Student: Which surface does this nanobody cover on the bacterial copper homeostasis protein CutC homolog?

The target sequence is: MRSPKRGGLTPSLGVLKSVRQRVTIPVHPIIRPRGGDFCYSDGEFAAILEDVRTVRELGFPGLVTGVLDVDGNVDMPRMEKIMAAAGPLAVTFHRAFDMCANPLYTLNNLAELGIARY

The starting nanobody is: QVQLVETGGGLVQPGGSLKLSCAASGSISSFGLVGWYRQAPGKQRELVATMLSSGATYSEDSVKGRFTISRDNAKNTVYLQMNSLKPEDTAVYYCNARRLMNRENGYWGQGTQVTVSS

Modelled complex:
């Protein structure tokens, strides 16, 4: 059983394709371009958006991700872009919640985005 | 159960414009994400453009700058303004509306054909 709390990063394209060919149960890939915090550069965020597109195009039913701003709050503008790019996919906001500066404010913001899980 | 009906498709010359409409049988204000998708013969359905209830939008690179999604919650209608149409835009266009607080399953229309003659 994988534990996403400690080390899950975005699987390689080859791994994603293999999972889609071999696994019949629903899988929600993590989209996380590096370890460390969840406050990404513009280039890292562009990579996140491309990975969202890839996971969607491969036909996965959902994905797991999370983006914080410099103050440790949910980066609402970036999360909105992720939600819009994900289209019909379920989006789960995992791990980044534990690092939020204001958990109640964060729960309200995630609810407004309609995040399926946190 | 909400029904979505797309209209506005048709035959158009390259460089032309069309505006698609997606009328909902019920309120769309409760849907956190609305969007347009398309499927050309022999291909998978692909995302074209999406809009969150906040107004944030996403468009695929192939249509960025040419297609604009909008919505009118009072009329329960989603629009796609399509400019500078190209033969590769030929497809059946589908509207989707979904609640982000739930599973990925939203409501789909039956589609409207757009044909861009070469």
């Amino acid at each position: 059983m994988r534990s996403p709390k400690r080390g899950g990063l975005t699987p390689s394209l080859g791994v994603l394709k293999s999972v889609r060919q071999r696994v019949t149960i629903p899988v929600h890939p993590i989209i996380r371009p590096r370890g460390g915090d969840f406050c990404y550069s513009d280039g890292e965020f562009a990579a996140i958006l491309e990975d969202v597109r890839t996971v969607r195009e491969l036909g996965f039913p959902g994905l797991v991700t999370g983006v914080l701003d410099v103050d440790g709050n949910v980066d609402m503008p970036r999360m909105e872009k992720i939600m819009a790019a994900a289209g019909p996919l379920a989006v789960t906001f995992h791990r980044a919640f534990d690092m939020c500066a204001n958990p109640l404010y964060t729960l309200n913001n995630l609810a407004e985005l309609g995040i399926a899980r946190y | 159960q909400v029904q979505l009906v797309e209209t506005g498709g048709g035959l158009v010359q390259p460089g032309g414009s069309l505006k698609l409409s997606c009328a909902a049988s019920g309120s769309i204000s409760s849907f956190g994400l609305v969007g347009w998708y398309r499927q050309a013969p022999g291909k998978q359905r692909e995302l074209v453009a999406t809009m969150l209830s906040s107004g944030a939008t996403y468009s695929e690179d192939s249509v960025k700058g040419r297609f604009t999604i909008s919505r009118d919650n009072a009329k329960n209608t989603v629009y796609l303004q399509m400019n500078s149409l190209k033969p590769e835009d030929t497809a059946v266009y589908y509207c989707n509306a979904r609640r982000l607080m739930n599973r990925e399953n939203g409501y789909w229309g039956q589609g409207t054909q757009v044909t861009v003659s070469s």

Tutor: It covers helical surface around target Arg53 and Arg56 and from Glu80 to Ala85, plus the loops at Gly87, Pro88 and Gly114. Numbering is sequential along each chain, including the nanobody. Nothing here is measured: all structures and effects on binding are computed. Each mutant is compared with the parent sequence, the best design so far.

Student: What does p.Tyr58Ile do in the binder's CDR2?

Tutor: It is predicted to destabilize the complex strongly. Tyr58 rests on target Ala84 and Ala85, whereas the mutant has no reliable docked position. Isoleucine branches near the backbone and may fit poorly against that helix.

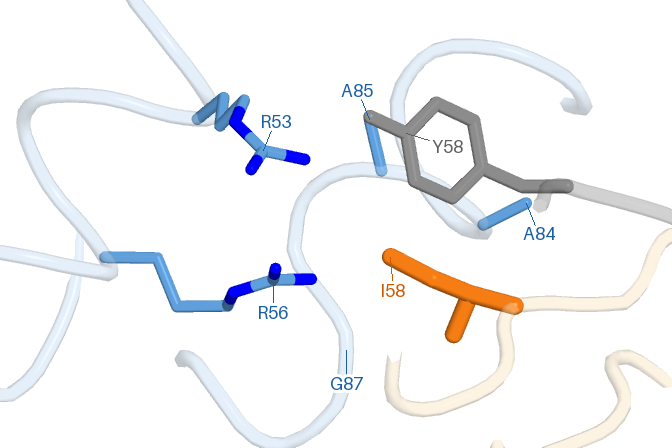
The p.Tyr58Ile swap near target Ala84 and Ala85, with the old side chain gray, the new one orange and target residues blue. The close-ups each come from a single predicted structure, whose polar contacts are dashed; only those that persist from model to model count as bonds in the text.

Student: And p.Glu104Tyr, in CDR3?

Tutor: A large destabilization is predicted. Glu104 has no steady target contact, and the tyrosine mutant cannot be placed with confidence, so the contacts leave this unexplained.

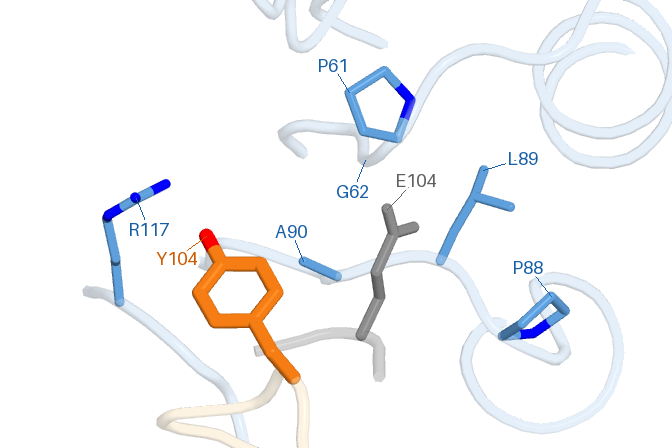
The p.Glu104Tyr swap, overlaid on the parent's pose near target Pro88, Leu89 and Ala90.

Student: What about p.Tyr58Gly?

Tutor: This is predicted to destabilize the complex greatly, and no convincing pose emerges. Glycine has no side chain to cover target Ala84 and Ala85, and may also loosen the binder's backbone.

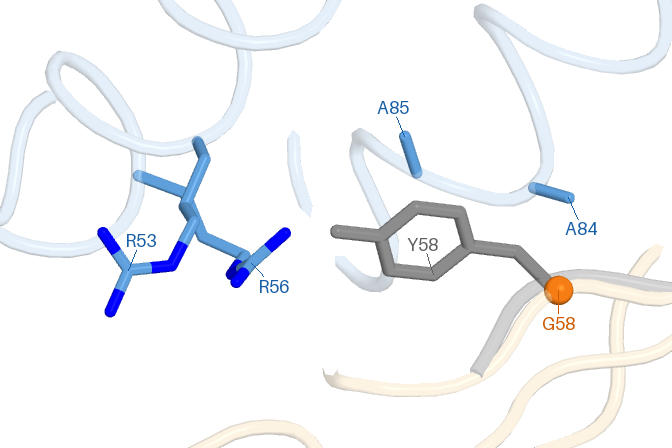
The p.Tyr58Gly swap, overlaid on the parent's pose near target Ala84 and Ala85.

Student: How does p.Ala56Pro fare in CDR2?

Tutor: The model predicts a much less stable complex. Ala56 sits against target Glu80, but with proline the docking is uncertain. Its ring restricts the backbone and removes an amide hydrogen, possibly distorting CDR2.

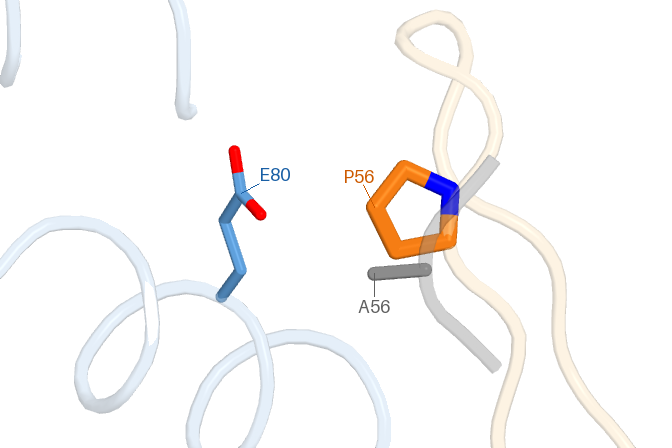
The p.Ala56Pro swap beside target Glu80.

Student: What if CDR3 takes p.Met101Arg and p.Arg103Pro together?

Tutor: The pair is predicted to stabilize the complex, and both enter the parent sequence. Met101 lies against target Gly114, while Arg101 only grazes Ala111 and Gly114. Arg103 has no steady partner, and Pro103 brushes target Ala116. Binder Leu100 loses target Met83. These contacts hardly explain the gain; proline might stiffen the loop, but neither swap can be credited alone.

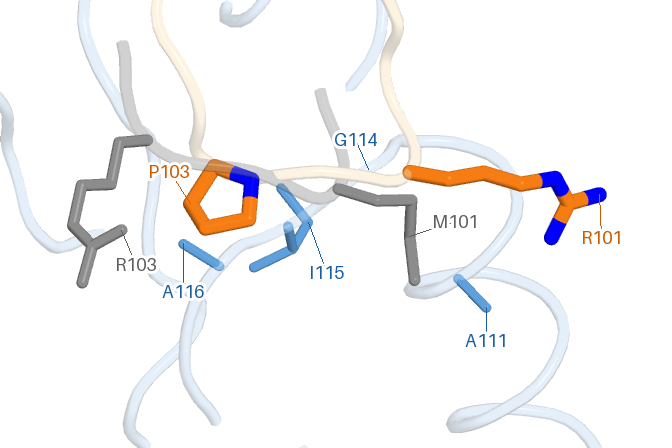
The p.Met101Arg and p.Arg103Pro swaps near target Ala111, Gly114 and Ala116.

Student: What comes of p.Ala56Val?

Tutor: It is predicted to stabilize the complex and is carried forward. In the current parent, Ala56 only skims target Glu80; valine packs against both Glu80 and Lys81, although binder Thr50 loses its packing on Ala84. Those charged target residues have nonpolar stems, which valine's methyl groups probably cover.

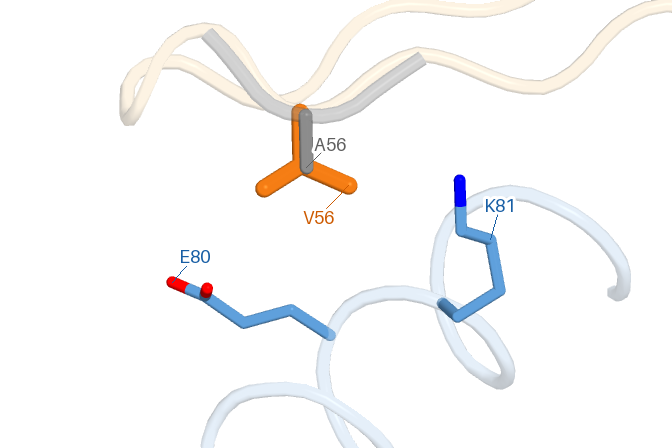
The p.Ala56Val swap beside target Glu80 and Lys81.

Student: And p.Tyr58Leu?

Tutor: The prediction is a clear destabilization. Leucine still covers target Ala84 and Ala85, and binder Thr50 and Trp108 gain packing on Ala84 and Pro88 respectively. However, binder Leu52 loses Met83, Val56 loses Glu80, and Leu100 loses Leu113. Replacing the flat ring seems to shift the wider fit.

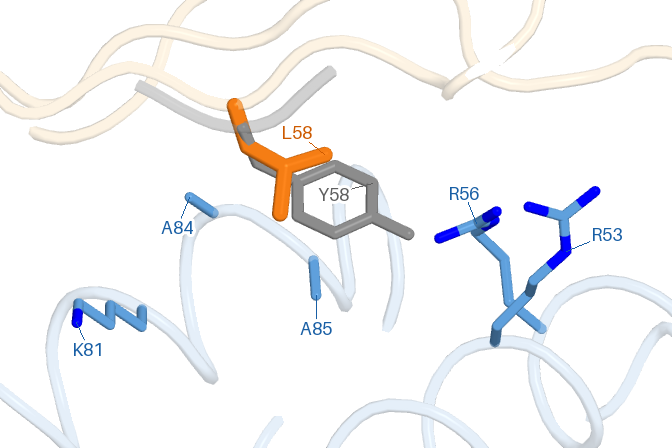
The p.Tyr58Leu swap near target Ala84 and Ala85.

Student: What does p.Leu33Pro do in CDR1?

Tutor: It is predicted to destabilize the complex severely. Leu33 lies on target Gly87, while proline makes no lasting contact. Binder Leu52 gains Ala84, but Leu100 loses Leu113. Glycine leaves the target's backbone exposed, and proline is probably too short to cover it.

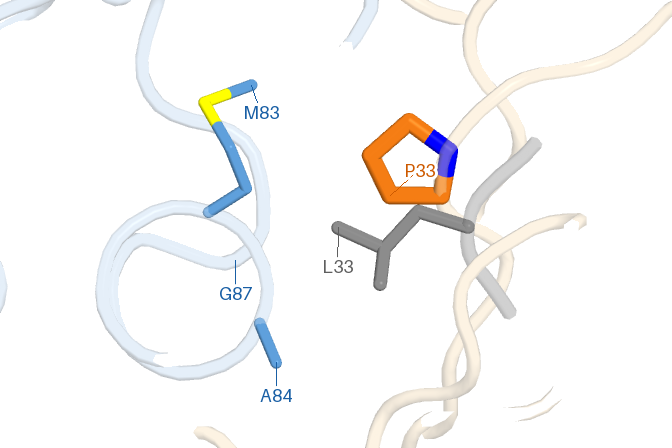
The p.Leu33Pro swap near target Met83, Ala84 and Gly87.

Student: How about p.Tyr58Asn?

Tutor: This mutant is predicted to destabilize the complex. Asparagine keeps the contacts with target Ala84 and Ala85, and binder Trp108 gains Pro88, so no lost partner explains it. A small polar amide may cover alanine methyl groups less well than a ring.

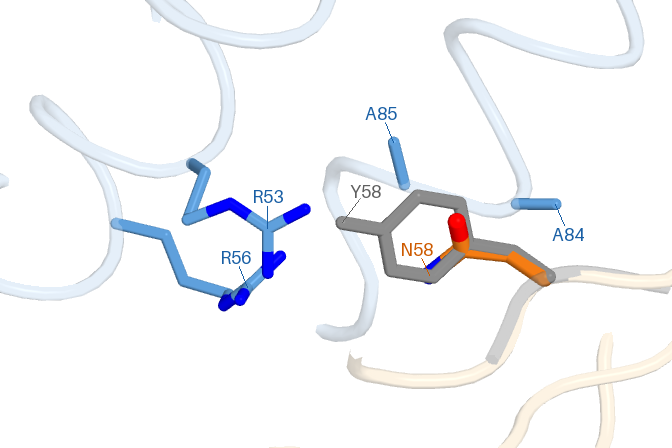
The p.Tyr58Asn swap near target Ala84 and Ala85.

Student: And p.Tyr58Arg combined with p.Pro103Tyr?

Tutor: Together they are predicted to destabilize the complex sharply, leaving no trustworthy pose. Tyr58 covers the two target alanines, while Pro103 has no steady contact in this parent. Arginine would bring positive charge near target Arg56, and losing proline could relax CDR3, but the effects cannot be separated.

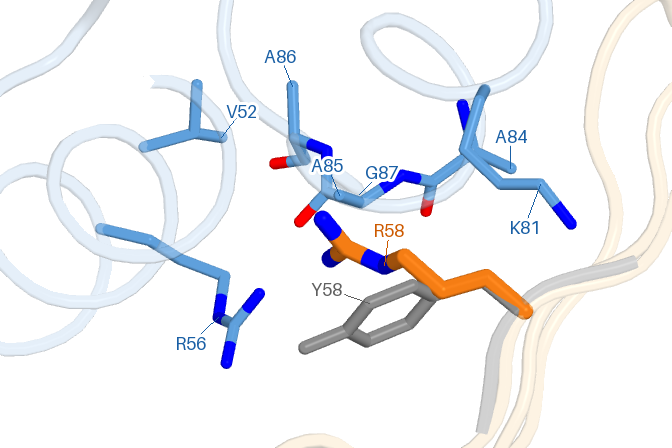
The p.Tyr58Arg swap, overlaid on the parent's pose near target Arg56, Ala84 and Ala85.

Student: What happens with p.Leu52Ile and p.Ser54Tyr in CDR2?

Tutor: Predicted stability falls. Isoleucine keeps leucine's packing on target Glu80 and Met83, and binder Thr50 gains packing on Ala84. But Ser54 hydrogen-bonds to Glu80, whereas tyrosine finds no steady partner. That lost bond is a plausible cause, though isoleucine may contribute.

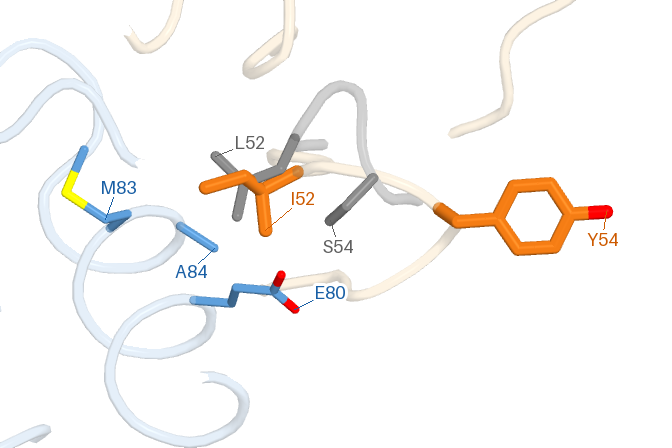
The p.Leu52Ile and p.Ser54Tyr swaps near target Glu80, Met83 and Ala84.

Student: What about p.Leu100Gly in CDR3?

Tutor: Strong destabilization is predicted, with no dependable docking. Binder Leu100 meets target Leu113, a hydrophobic pairing that glycine cannot supply. The loop probably becomes more flexible too.

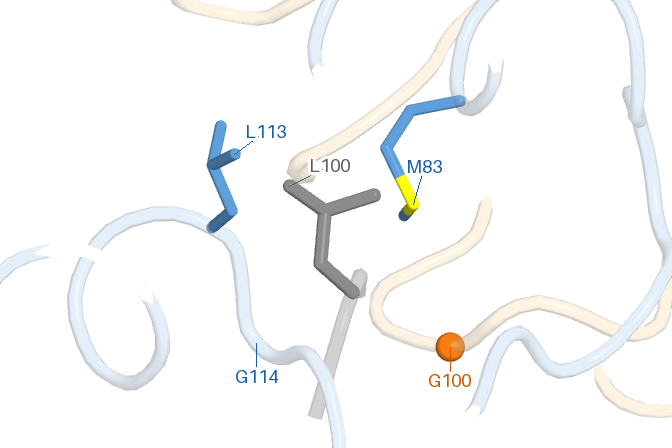
The p.Leu100Gly swap, overlaid on the parent's pose near target Met83, Leu113 and Gly114.

Student: How does p.Leu33Trp turn out?

Tutor: It is predicted to destabilize the complex heavily. Tryptophan keeps the packing on target Gly87 and adds a hydrogen bond to its backbone, while binder Leu52 gains Ala84. Yet Leu100 loses target Leu113, as it does with proline here. Leu33 may therefore help position CDR3.

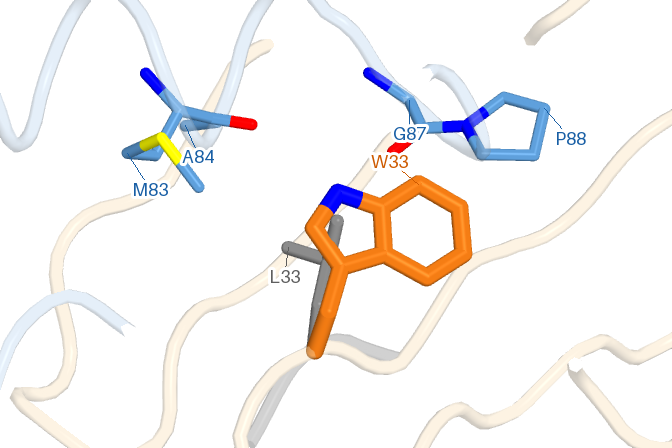
The p.Leu33Trp swap near target Gly87 and Pro88.

Student: And p.Leu33Tyr with p.Leu100Val?

Tutor: The complex is predicted to be far less stable. Tyr33 gives up target Gly87 and only grazes Met83. Val100 trades Leu113 for glancing contacts with Ala111, Glu112 and Gly114. Binder Leu52 gains Ala84, apparently too little compensation, and either swap could drive the loss.

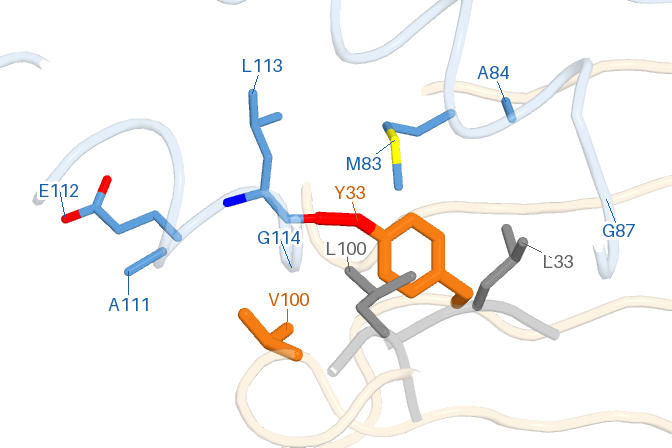
The p.Leu33Tyr and p.Leu100Val swaps near target Met83, Gly87, Leu113 and Gly114.

Student: What follows from p.Thr50Ile in CDR2 plus p.Leu100Thr?

Tutor: They are predicted to destabilize the complex greatly, and its arrangement becomes uncertain. Isoleucine lacks the hydroxyl that lets Thr50 hydrogen-bond to target Ala84's backbone. Threonine at 100 is shorter and more polar than the leucine touching target Leu113. Either or both could matter.

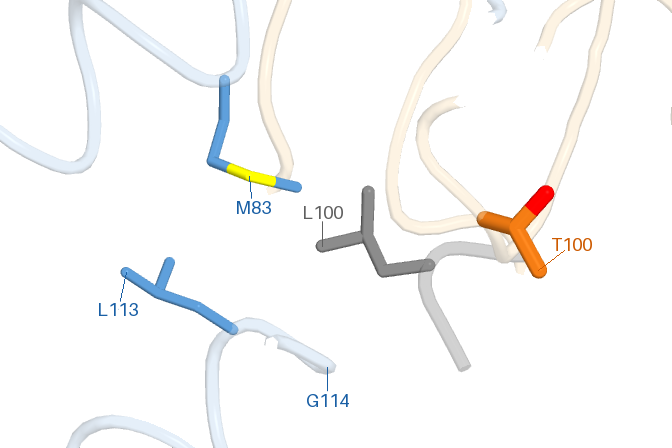
The p.Leu100Thr swap, overlaid on the parent's pose near target Met83, Leu113 and Gly114.

Student: What does p.Arg98Leu do in CDR3?

Tutor: Predicted stability is essentially unchanged, so the parent sequence stays. Arg98 hydrogen-bonds to the backbone of target Gly87, Pro88 and Leu89, and packs on Pro88. Leucine keeps only the packing, while binder Leu100 gains Gly114. Those bonds may barely repay the cost of pulling arginine out of water.

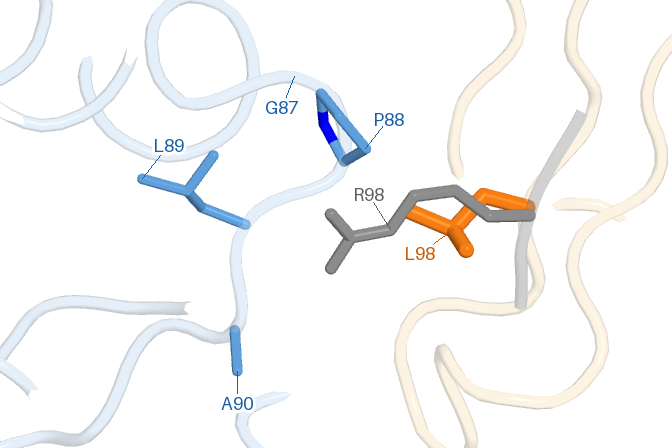
The p.Arg98Leu swap beside target Gly87, Pro88 and Leu89.

Student: And p.Arg98Ala?

Tutor: This swap is predicted to stabilize the complex and joins the parent sequence. Alanine retains none of arginine's contacts, but binder Pro103 now packs on target Pro88, Glu104 forms a backbone-to-backbone hydrogen bond with Pro88, and Leu52 gains Ala84. A small side chain seems to let CDR3 settle closer, which leucine may be too bulky to allow.

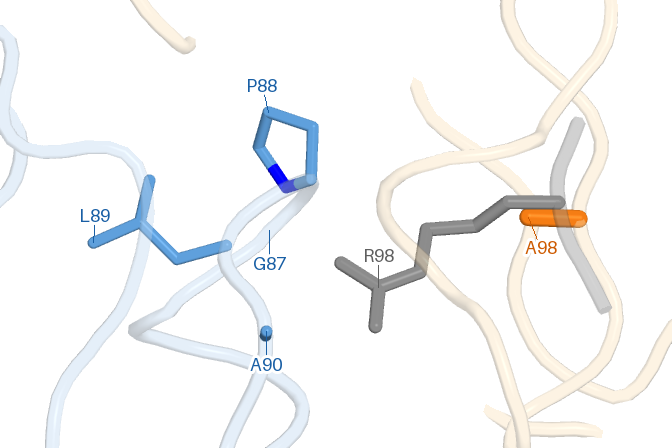
The p.Arg98Ala swap beside target Gly87, Pro88 and Leu89.

Student: What about p.Ser54Glu with p.Val56Thr?

Tutor: A major destabilization is predicted, without a credible pose. Glutamate replaces the serine bonded to target Glu80 and could repel that residue. Threonine puts a hydroxyl where valine packs on Glu80 and Lys81. Their separate contributions are unknown.

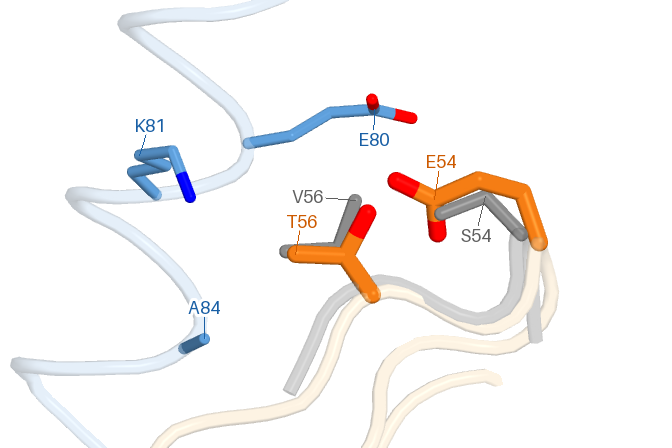
The p.Ser54Glu and p.Val56Thr swaps, overlaid on the parent's pose near target Glu80 and Lys81.

Student: Which design comes out best overall?

Tutor: The one carrying p.Ala56Val, p.Arg98Ala, p.Met101Arg and p.Arg103Pro. It is predicted to form a far more stable complex than the starting nanobody, with a confidently modelled interface.

Its sequence is: QVQLVETGGGLVQPGGSLKLSCAASGSISSFGLVGWYRQAPGKQRELVATMLSSGVTYSEDSVKGRFTISRDNAKNTVYLQMNSLKPEDTAVYYCNAARLRNPENGYWGQGTQVTVSS

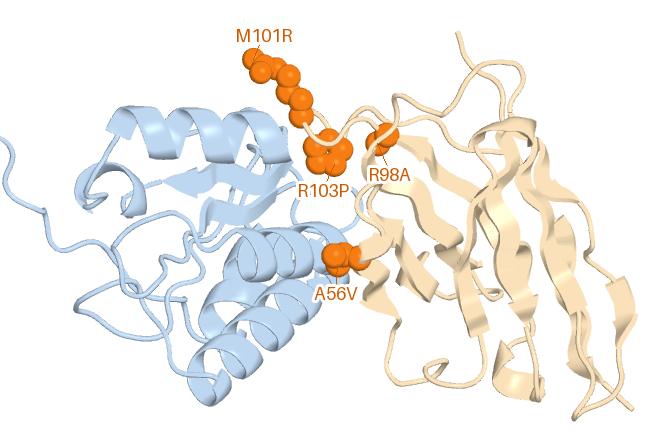
The final complex, with the target pale blue, the binder pale orange and side chains that differ from the start as orange spheres.

Student: So what does this target want from a binder?

Tutor: The predictions favor close nonpolar packing: binder Tyr58 over target Ala84 and Ala85, Val56 against Glu80 and Lys81, Leu33 on Gly87, and Leu100 on Met83 and Leu113. Binder Leu52 also covers Met83, while the small hydroxyl side chains of Thr50 and Ser54 bond to Ala84's backbone and Glu80, though these three are only changed in pairs with other swaps.

They also favor alanine at binder 98, with Pro103 and Glu104 meeting target Pro88 and Arg101 bonding backbone to backbone with Gly114. In the unchanged framework, Tyr37 and Trp108 pack on Pro88, and Leu47 and Glu60 engage Arg56, the latter through a salt bridge.

The predictions argue against replacing Tyr58, shortening Leu100, putting proline at 33 or 56, and placing large aromatics at 33 or 104. More tentatively, they disfavor an acidic side chain facing target Glu80.